# Nanobody swaps against a bacterial MBF1-like protein

The binder covered a mostly helical surface of a bacterial MBF1-like protein, a putative transcription factor. That surface mixed charged and nonpolar side chains and took in short stretches of loop.

Target sequence: MTYLGRRIRELREAKGFLLRQVAAYIEADTALVSKLERGERKAQKNQLKKIAAFLEVDEKELELLWLADKIIDDIDQEPQGLNALNFVQGELAK

Starting nanobody (VHH): EVQLVESGGGVVQPGGSLRLSCVASRIIFRISIFAWYRQTPGNQRDWLATIILEDFKDYADSVKGRFTVSRDNAKNTVYLQMNSLRPEDTALYYCRDYRYDYWGQGTLVTVSS

Folding the sequences together gives this model.
């Protein structure tokens, strides 16, 4: 399960929404939303905006989780992963 | 297994300040991503701030400029400094480590005159 998928499911369930209601709003099929929540499909950036609007949450929260999922997929099993993140953080803070 | 314990909540007057703490009982992650949320009755938990690594921070627009997230890795603790508190900041405040499906019991902040 991904960070984004888990958060989307939490928000949907907290509001009492069905998968098909989210799917209808973002103009996708129900299977896609189910796969996004389970982390079996990666969301597109335009889908994040629609999901955030429907679930009434700050898009920045979902975008952060979306990016974190991608980064973790690349580095989680890499011995240098944390060192690479620290290096990048130092470059971006310039 | 990691447990998160929030503390530092209380009653303050509008314009006041509080510092919340979130102590992790055990950290075994290669990457630490921590966030603060708050919740009012009948509503979802709203995202407030995230801190990644040492000092990469982001904030919800509603608290930007008033709240500051920070961390002390030696103490396995994440902080939320809340300044210029308003009555609408009254809520139950939670911290979260994004790698676990765990929410602590939260710490209550009440802002009232």
């Amino acid at each position: 399960m991904t960070y984004l998928g888990r958060r989307i499911r939490e928000l949907r369930e907290a509001k009492g929404f069905l998968l098909r209601q989210v799917a209808a709003y973002i103009e996708a099929d129900t299977a896609l939303v189910s796969k996004l929540e389970r982390g079996e499909r990666k969301a597109q950036k335009n889908q994040l905006k629609k999901i955030a609007a429907f679930l009434e949450v700050d898009e920045k929260e979902l975008e952060l989780l979306w990016l974190a999922d991608k980064i973790i997929d690349d580095i989680d099993q890499e011995p240098q992963g944390l060192n690479a993140l620290n290096f990048v953080q130092g470059e971006l803070a310039k | 297994e990691v447990q998160l314990v929030e503390s530092g909540g209380g009653v303050v007057q509008p314009g006041g300040s509080l510092r919340l703490s979130c102590v992790a009982s055990r950290i075994i992650f290669r990457i630490s991503i921590f966030a603060w949320y708050r919740q009012t009755p009948g509503n979802q938990r709203d995202w407030l701030a995230t801190i990644i690594l040492e000092d990469f921070k982001d904030y919800a627009d509603s608290v930007k400029g008033r709240f500051t997230v920070s961390r002390d890795n030696a103490k396995n603790t994440v902080y939320l400094q809340m300044n210029s508190l308003r009555p609408e900041d009254t809520a139950l405040y939670y911290c979260r480590d994004y790698r676990y499906d765990y929410w602590g019991q939260g710490t209550l902040v009440t802002v009232s005159s």

Nothing here was measured: every structure and outcome was a computed prediction. Residues are numbered sequentially along each chain, not by an antibody scheme. A script chose the swaps, and each trial was compared with the current lead, the best design so far.

## Trial 1: Arg30Asn + Arg96His + Asp101Glu

These swaps altered the binder's CDR1 and CDR3 loops, whose contacts were unknown because the starting design had no reliable placement. Together they made predicted binding weaker. The variant's placement was also uncertain, and no single swap could be blamed.

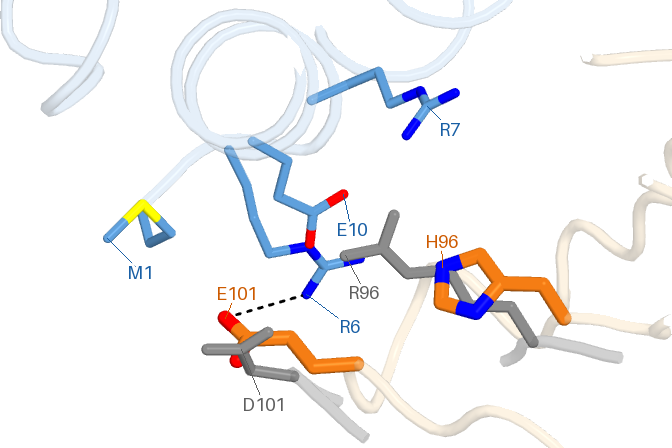
Arg96His and Asp101Glu, with old side chains gray, new ones orange, and target Arg6, Arg7 and Glu10 blue. Each close-up shows one of several predicted models, with close polar atoms joined by dashes; some don't hold up in repeat predictions, and the text doesn't count them.

## Trial 2: Arg30His

Arg30His changed one CDR1 residue, whose partners were still unknown. It did not appreciably move predicted binding, and the starting design remained the lead. The histidine found no lasting contact with the target.

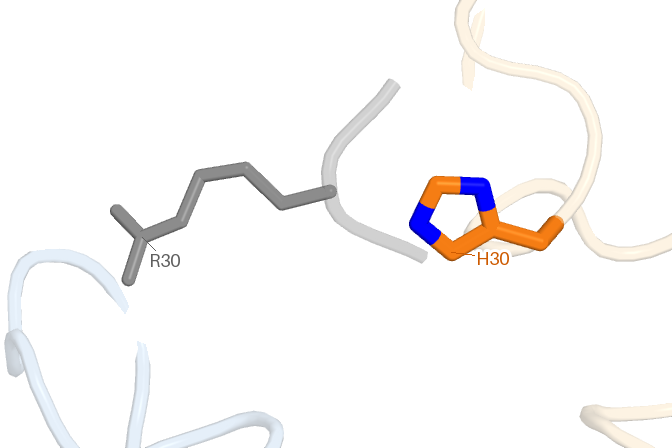
Arg30His, with the old binder overlaid on the new pose and no target residue nearby.

## Trial 3: Ile28Ser

Ile28Ser put a small polar residue at a CDR1 position with no established contacts. The prediction was an improvement on the current lead, and the swap was kept. Serine did not steadily touch the target, so any benefit was probably indirect, perhaps through loop shape.

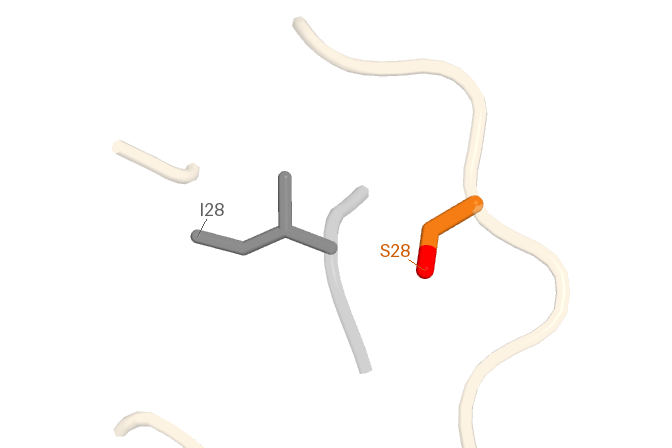
Ile28Ser, with the old binder overlaid on the new pose and no target residue nearby.

## Trial 4: Arg99Tyr

Binder Arg99, in CDR3, formed a salt bridge with target Asp76. With Arg99Tyr included, the binder was expected to underperform the current lead. It could no longer be placed reliably, plausibly because neutral tyrosine could not replace arginine's pairing with the acid.

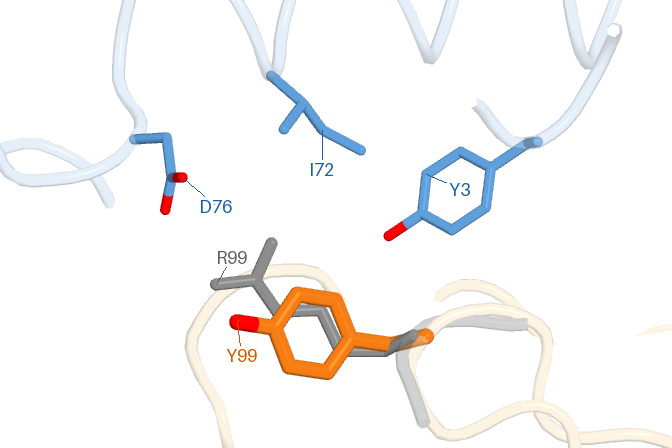
Arg99Tyr beside target Tyr3, Ile72 and Asp76.

## Trial 5: Arg96Gly

In CDR3, Arg96 paired with target Glu10 while lying near the like charges of target Arg6 and Arg7. Arg96Gly seemed to diminish modelled affinity greatly. No dependable pose remained. The salt bridge may have outweighed the repulsion, and glycine may also have loosened the loop.

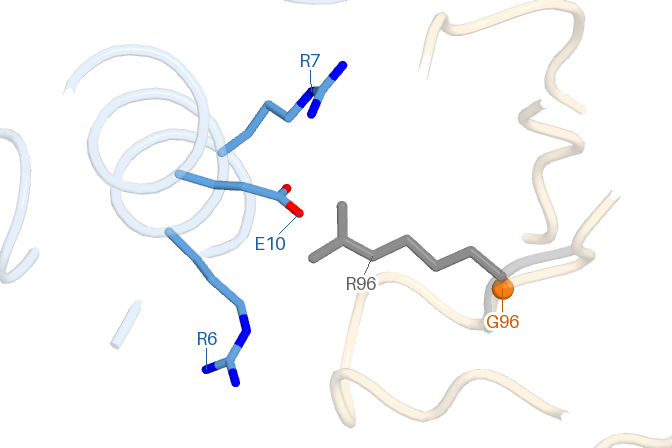
Arg96Gly beside target Arg6, Arg7 and Glu10.

## Trial 6: Phe56Lys

Phe56, in CDR2, rested against target Gln89. Phe56Lys made predicted binding much weaker. The binder's position became uncertain, suggesting that a charged side chain was a poor substitute for nonpolar packing here.

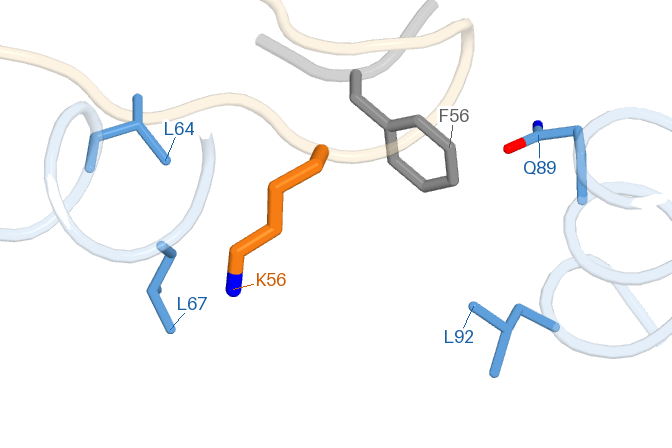
Phe56Lys with target Leu64, Leu67, Gln89 and Leu92.

## Trial 7: Tyr59Phe

Tyr59Phe removed a hydroxyl from a CDR2 residue whose backbone hydrogen-bonded to target Lys60. Computed binding hardly moved, and the swap was not kept. Despite some shifts elsewhere, that bond survived, as it did not involve the hydroxyl.

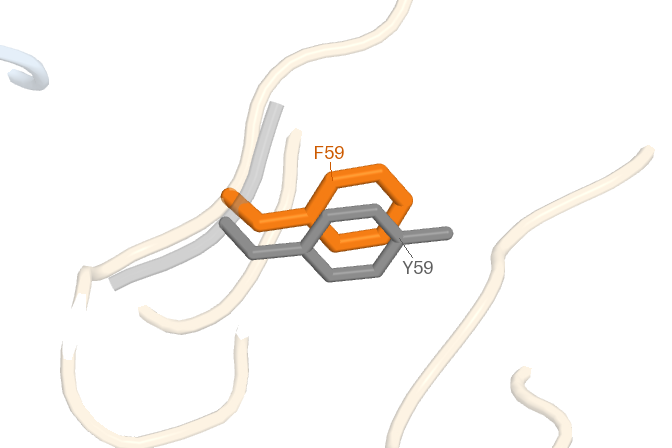
Tyr59Phe, with no target residue close enough to draw.

## Trial 8: Phe56Leu

Phe56Leu replaced the CDR2 ring lying against target Gln89 with a smaller hydrophobic group. It was a large predicted improvement and became the current lead.

Leucine packed against target Leu67. Binder Ile33 gained target Ala68, binder Trp47 gained target Leu64, and binder Ile31 moved from target Ile72, Ile75 and Leu85 to Leu82. Set beside the lysine result, this suggested that less bulk helped the binder settle, provided the side chain stayed nonpolar.

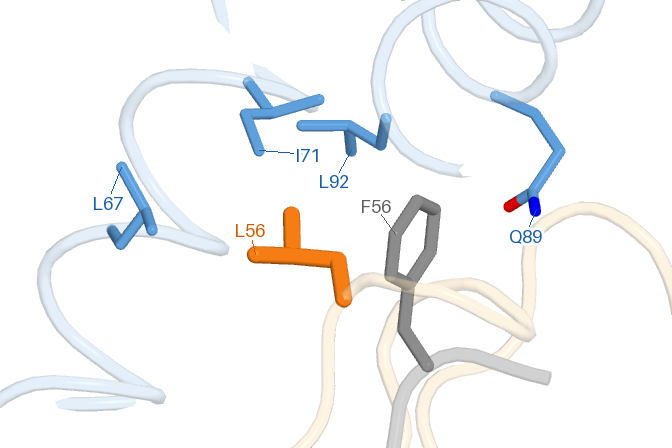
Phe56Leu with target Leu67, Ile71, Gln89 and Leu92.

## Trial 9: Phe34Met

Phe34, in CDR1, had no persistent target contact. With Phe34Met, the binder was predicted to fall far behind the current lead. Methionine had no such contact either, but binder Ile33 and Ile52 left target Ala68, and binder Trp47 left target Leu64, while other contacts formed. The ring may have supported the nanobody's own structure.

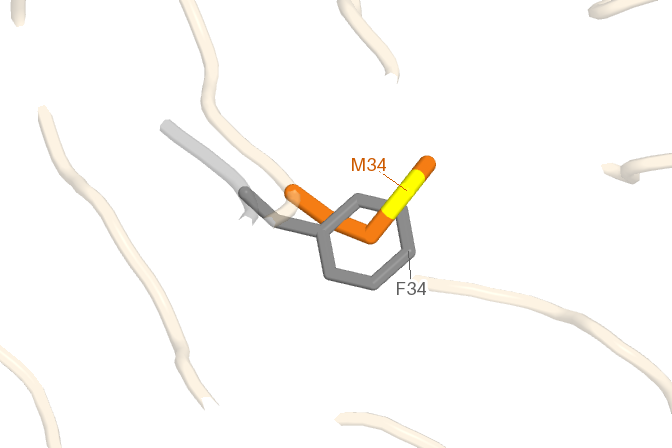
Phe34Met, with no target residue within drawing range.

## Trial 10: Tyr100Arg

Tyr100, in CDR3, made no stable contact with the target. Tyr100Arg appeared to enhance computed affinity and was carried forward.

Arginine also lacked a steady partner. However, binder Arg30 gained hydrogen bonds to the backbone of target Asp76 and Glu78, and binder Ile31 returned from target Leu82 to Ile72, while some packing on target Ala68 and Leu64 was lost. The benefit probably came indirectly, from this repositioning.

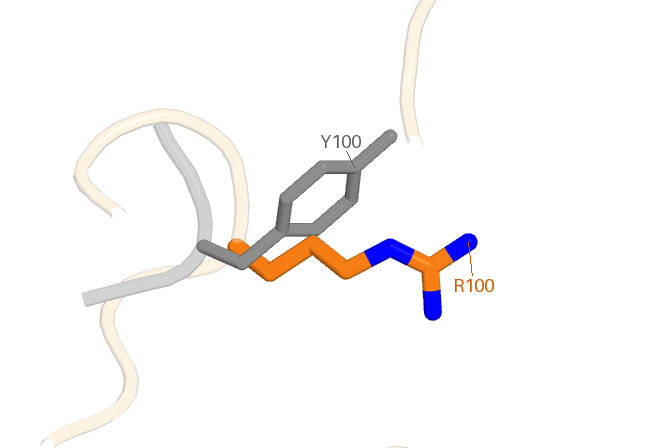
Tyr100Arg, with no target residue near enough to show.

## Trial 11: Tyr98Asp

Tyr98, in CDR3, lay against target Tyr3 and Leu65. Tyr98Asp made predicted binding far weaker. No trustworthy pose emerged. Aspartate likely gave up hydrophobic packing and brought a charge to a spot ill suited to it.

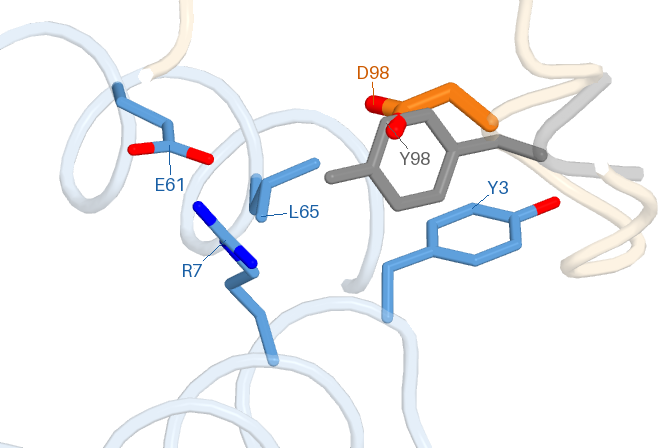
Tyr98Asp overlaid on the earlier pose, with target Tyr3, Arg7, Glu61 and Leu65.

## Trial 12: Leu53Gly + Asp55Glu + Tyr98Ser

In CDR2, Leu53 contacted target Leu85 and Asp55 grazed target Gln89, while binder Tyr98 met target Tyr3 and Leu65. The combination severely impaired modelled binding. The pose became uncertain, perhaps because large packing side chains were removed, though the swaps' effects could not be separated.

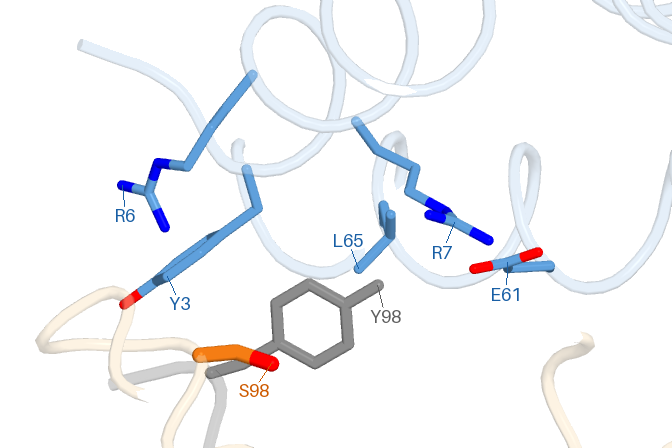
Tyr98Ser with target Tyr3, Arg6, Arg7, Glu61 and Leu65.

## Trial 13: Ile31Phe

Ile31, in CDR1, nestled among target Ile72, Ile75 and Leu85. Ile31Phe was a predicted regression from the current lead. The ring met target Leu82 instead, and binder Arg30 lost its bonds to the target backbone. Phenylalanine was probably too bulky for isoleucine's place.

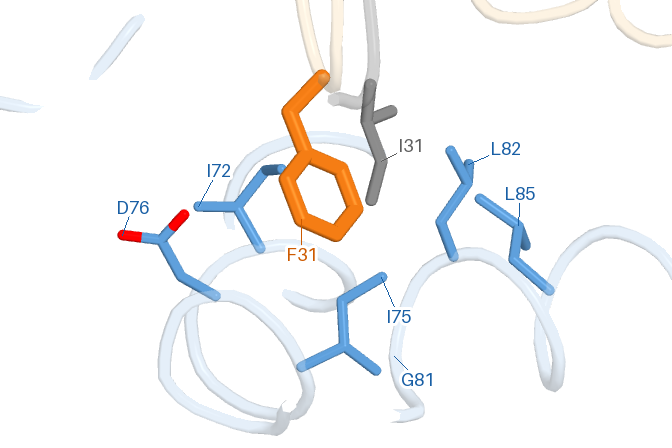
Ile31Phe with target Ile72, Ile75, Leu82 and Leu85.

## Trial 14: Ile52Met

Ile52, in CDR2, only brushed target Leu64. With Ile52Met, the binder was expected to bind much more weakly than the current lead. Methionine reached target Ala68, Ile71 and Ile72, but binder Arg30, Gln44 and Arg45 lost contacts with target Glu78, Leu11 and Arg7, respectively. The longer side chain may have gained local packing by displacing the rest of the binder.

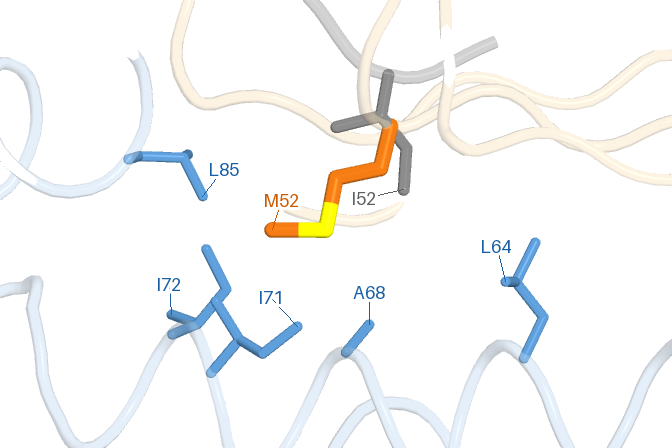
Ile52Met with target Leu64, Ala68, Ile71 and Ile72.

## Trial 15: Asp55Glu + Asp58Ser + Tyr98Arg

Binder Asp55 skimmed target Gln89, binder Asp58 formed a salt bridge with target Lys60, and binder Tyr98 leaned on target Tyr3 and Leu65. Together the swaps seemed to cut predicted affinity sharply. The variant had no reliable placement. Both the removed acid and the new charge at position 98 were plausible causes.

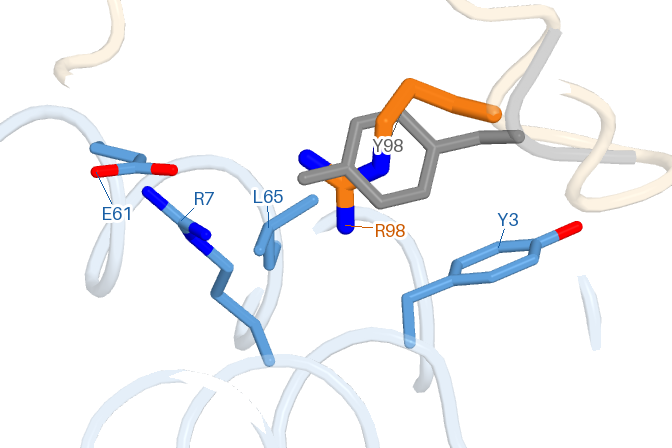
Tyr98Arg overlaid on the earlier pose, with target Tyr3, Arg7, Glu61 and Leu65.

## Trial 16: Arg99Lys

Binder Arg99 now hydrogen-bonded to target Tyr3 as well as pairing with target Asp76. Arg99Lys made computed binding much weaker. Lysine kept the salt bridge but lost the hydrogen bond, and some packing on target Leu85 and Leu11 disappeared. As with tyrosine, the missing feature was probably arginine's guanidinium group, which can engage several partners at once.

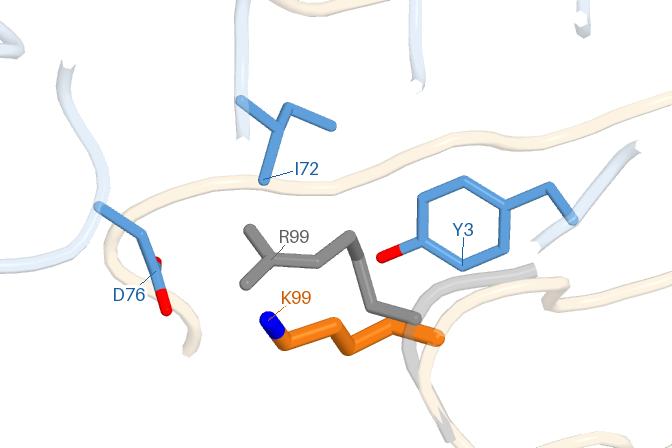
Arg99Lys beside target Tyr3, Ile72 and Asp76.

## Trial 17: Thr50Leu + Tyr59Ala + Tyr98Leu

In CDR2, Thr50 touched target Leu64 and the Tyr59 backbone bonded to target Lys60, while binder Tyr98 sat against target Tyr3 and Leu65. The combination improved predicted binding and was kept.

Binder Leu50 grazed target Leu65, and Ala59 retained the backbone bond. Binder Leu98 packed against target Tyr3 and bonded through its backbone to target Arg6. Elsewhere, packing was gained on target Leu64, Leu82 and Asn86, while some contacts with target Asp58 and Glu61 were lost. Leucine plausibly preserved the nonpolar character of position 98, but no swap could be credited alone.

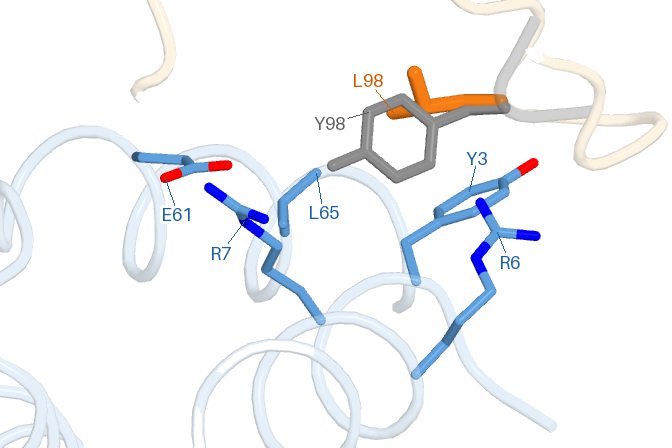
Tyr98Leu with target Tyr3, Arg6, Arg7, Glu61 and Leu65.

## The final design

The best design carried Ile28Ser + Thr50Leu + Phe56Leu + Tyr59Ala + Tyr98Leu + Tyr100Arg. It had a confidently modelled interface and far better predicted binding than the start.

Final sequence: EVQLVESGGGVVQPGGSLRLSCVASRISFRISIFAWYRQTPGNQRDWLALIILEDLKDAADSVKGRFTVSRDNAKNTVYLQMNSLRPEDTALYYCRDLRRDYWGQGTLVTVSS

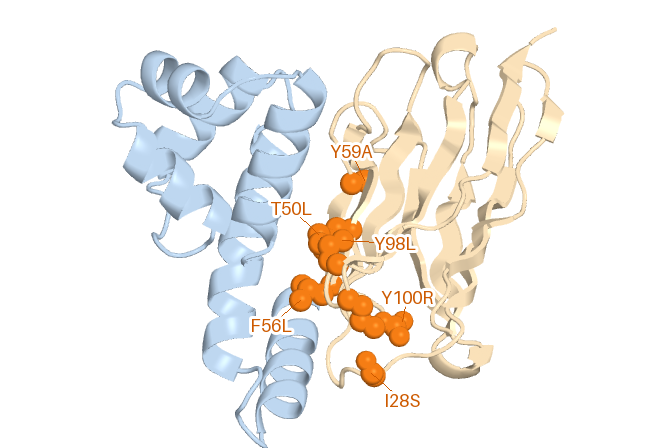
The final complex, with the target pale blue, the binder pale orange and changed side chains as orange spheres.

## What this target wanted from a binder

The predictions favored arginine at binder positions 96 and 99, facing target Glu10 and Asp76, and even lysine was a poor substitute at 99. Binder acids supplied further salt bridges, Asp101 to target Arg6 and Asp58 and Asp61 to target Lys60, though none was tested alone.

For packing, they favored medium-sized hydrophobic side chains: binder Ile31 against target Ile72, Ile75, Leu82 and Leu85, and binder Leu56, which ended beside target Gln89. Position 98 accommodated tyrosine or leucine against target Tyr3. The binder's framework residues Tyr37, Gln44, Arg45 and Trp47 extended the interface but were never varied.

The predictions disfavored lysine at 56, charged or small polar residues at 98 (only aspartate was tested alone), phenylalanine at 31 and methionine at 52. They also favored Ser28, Phe34 and Arg100, so residues without steady target contacts still mattered.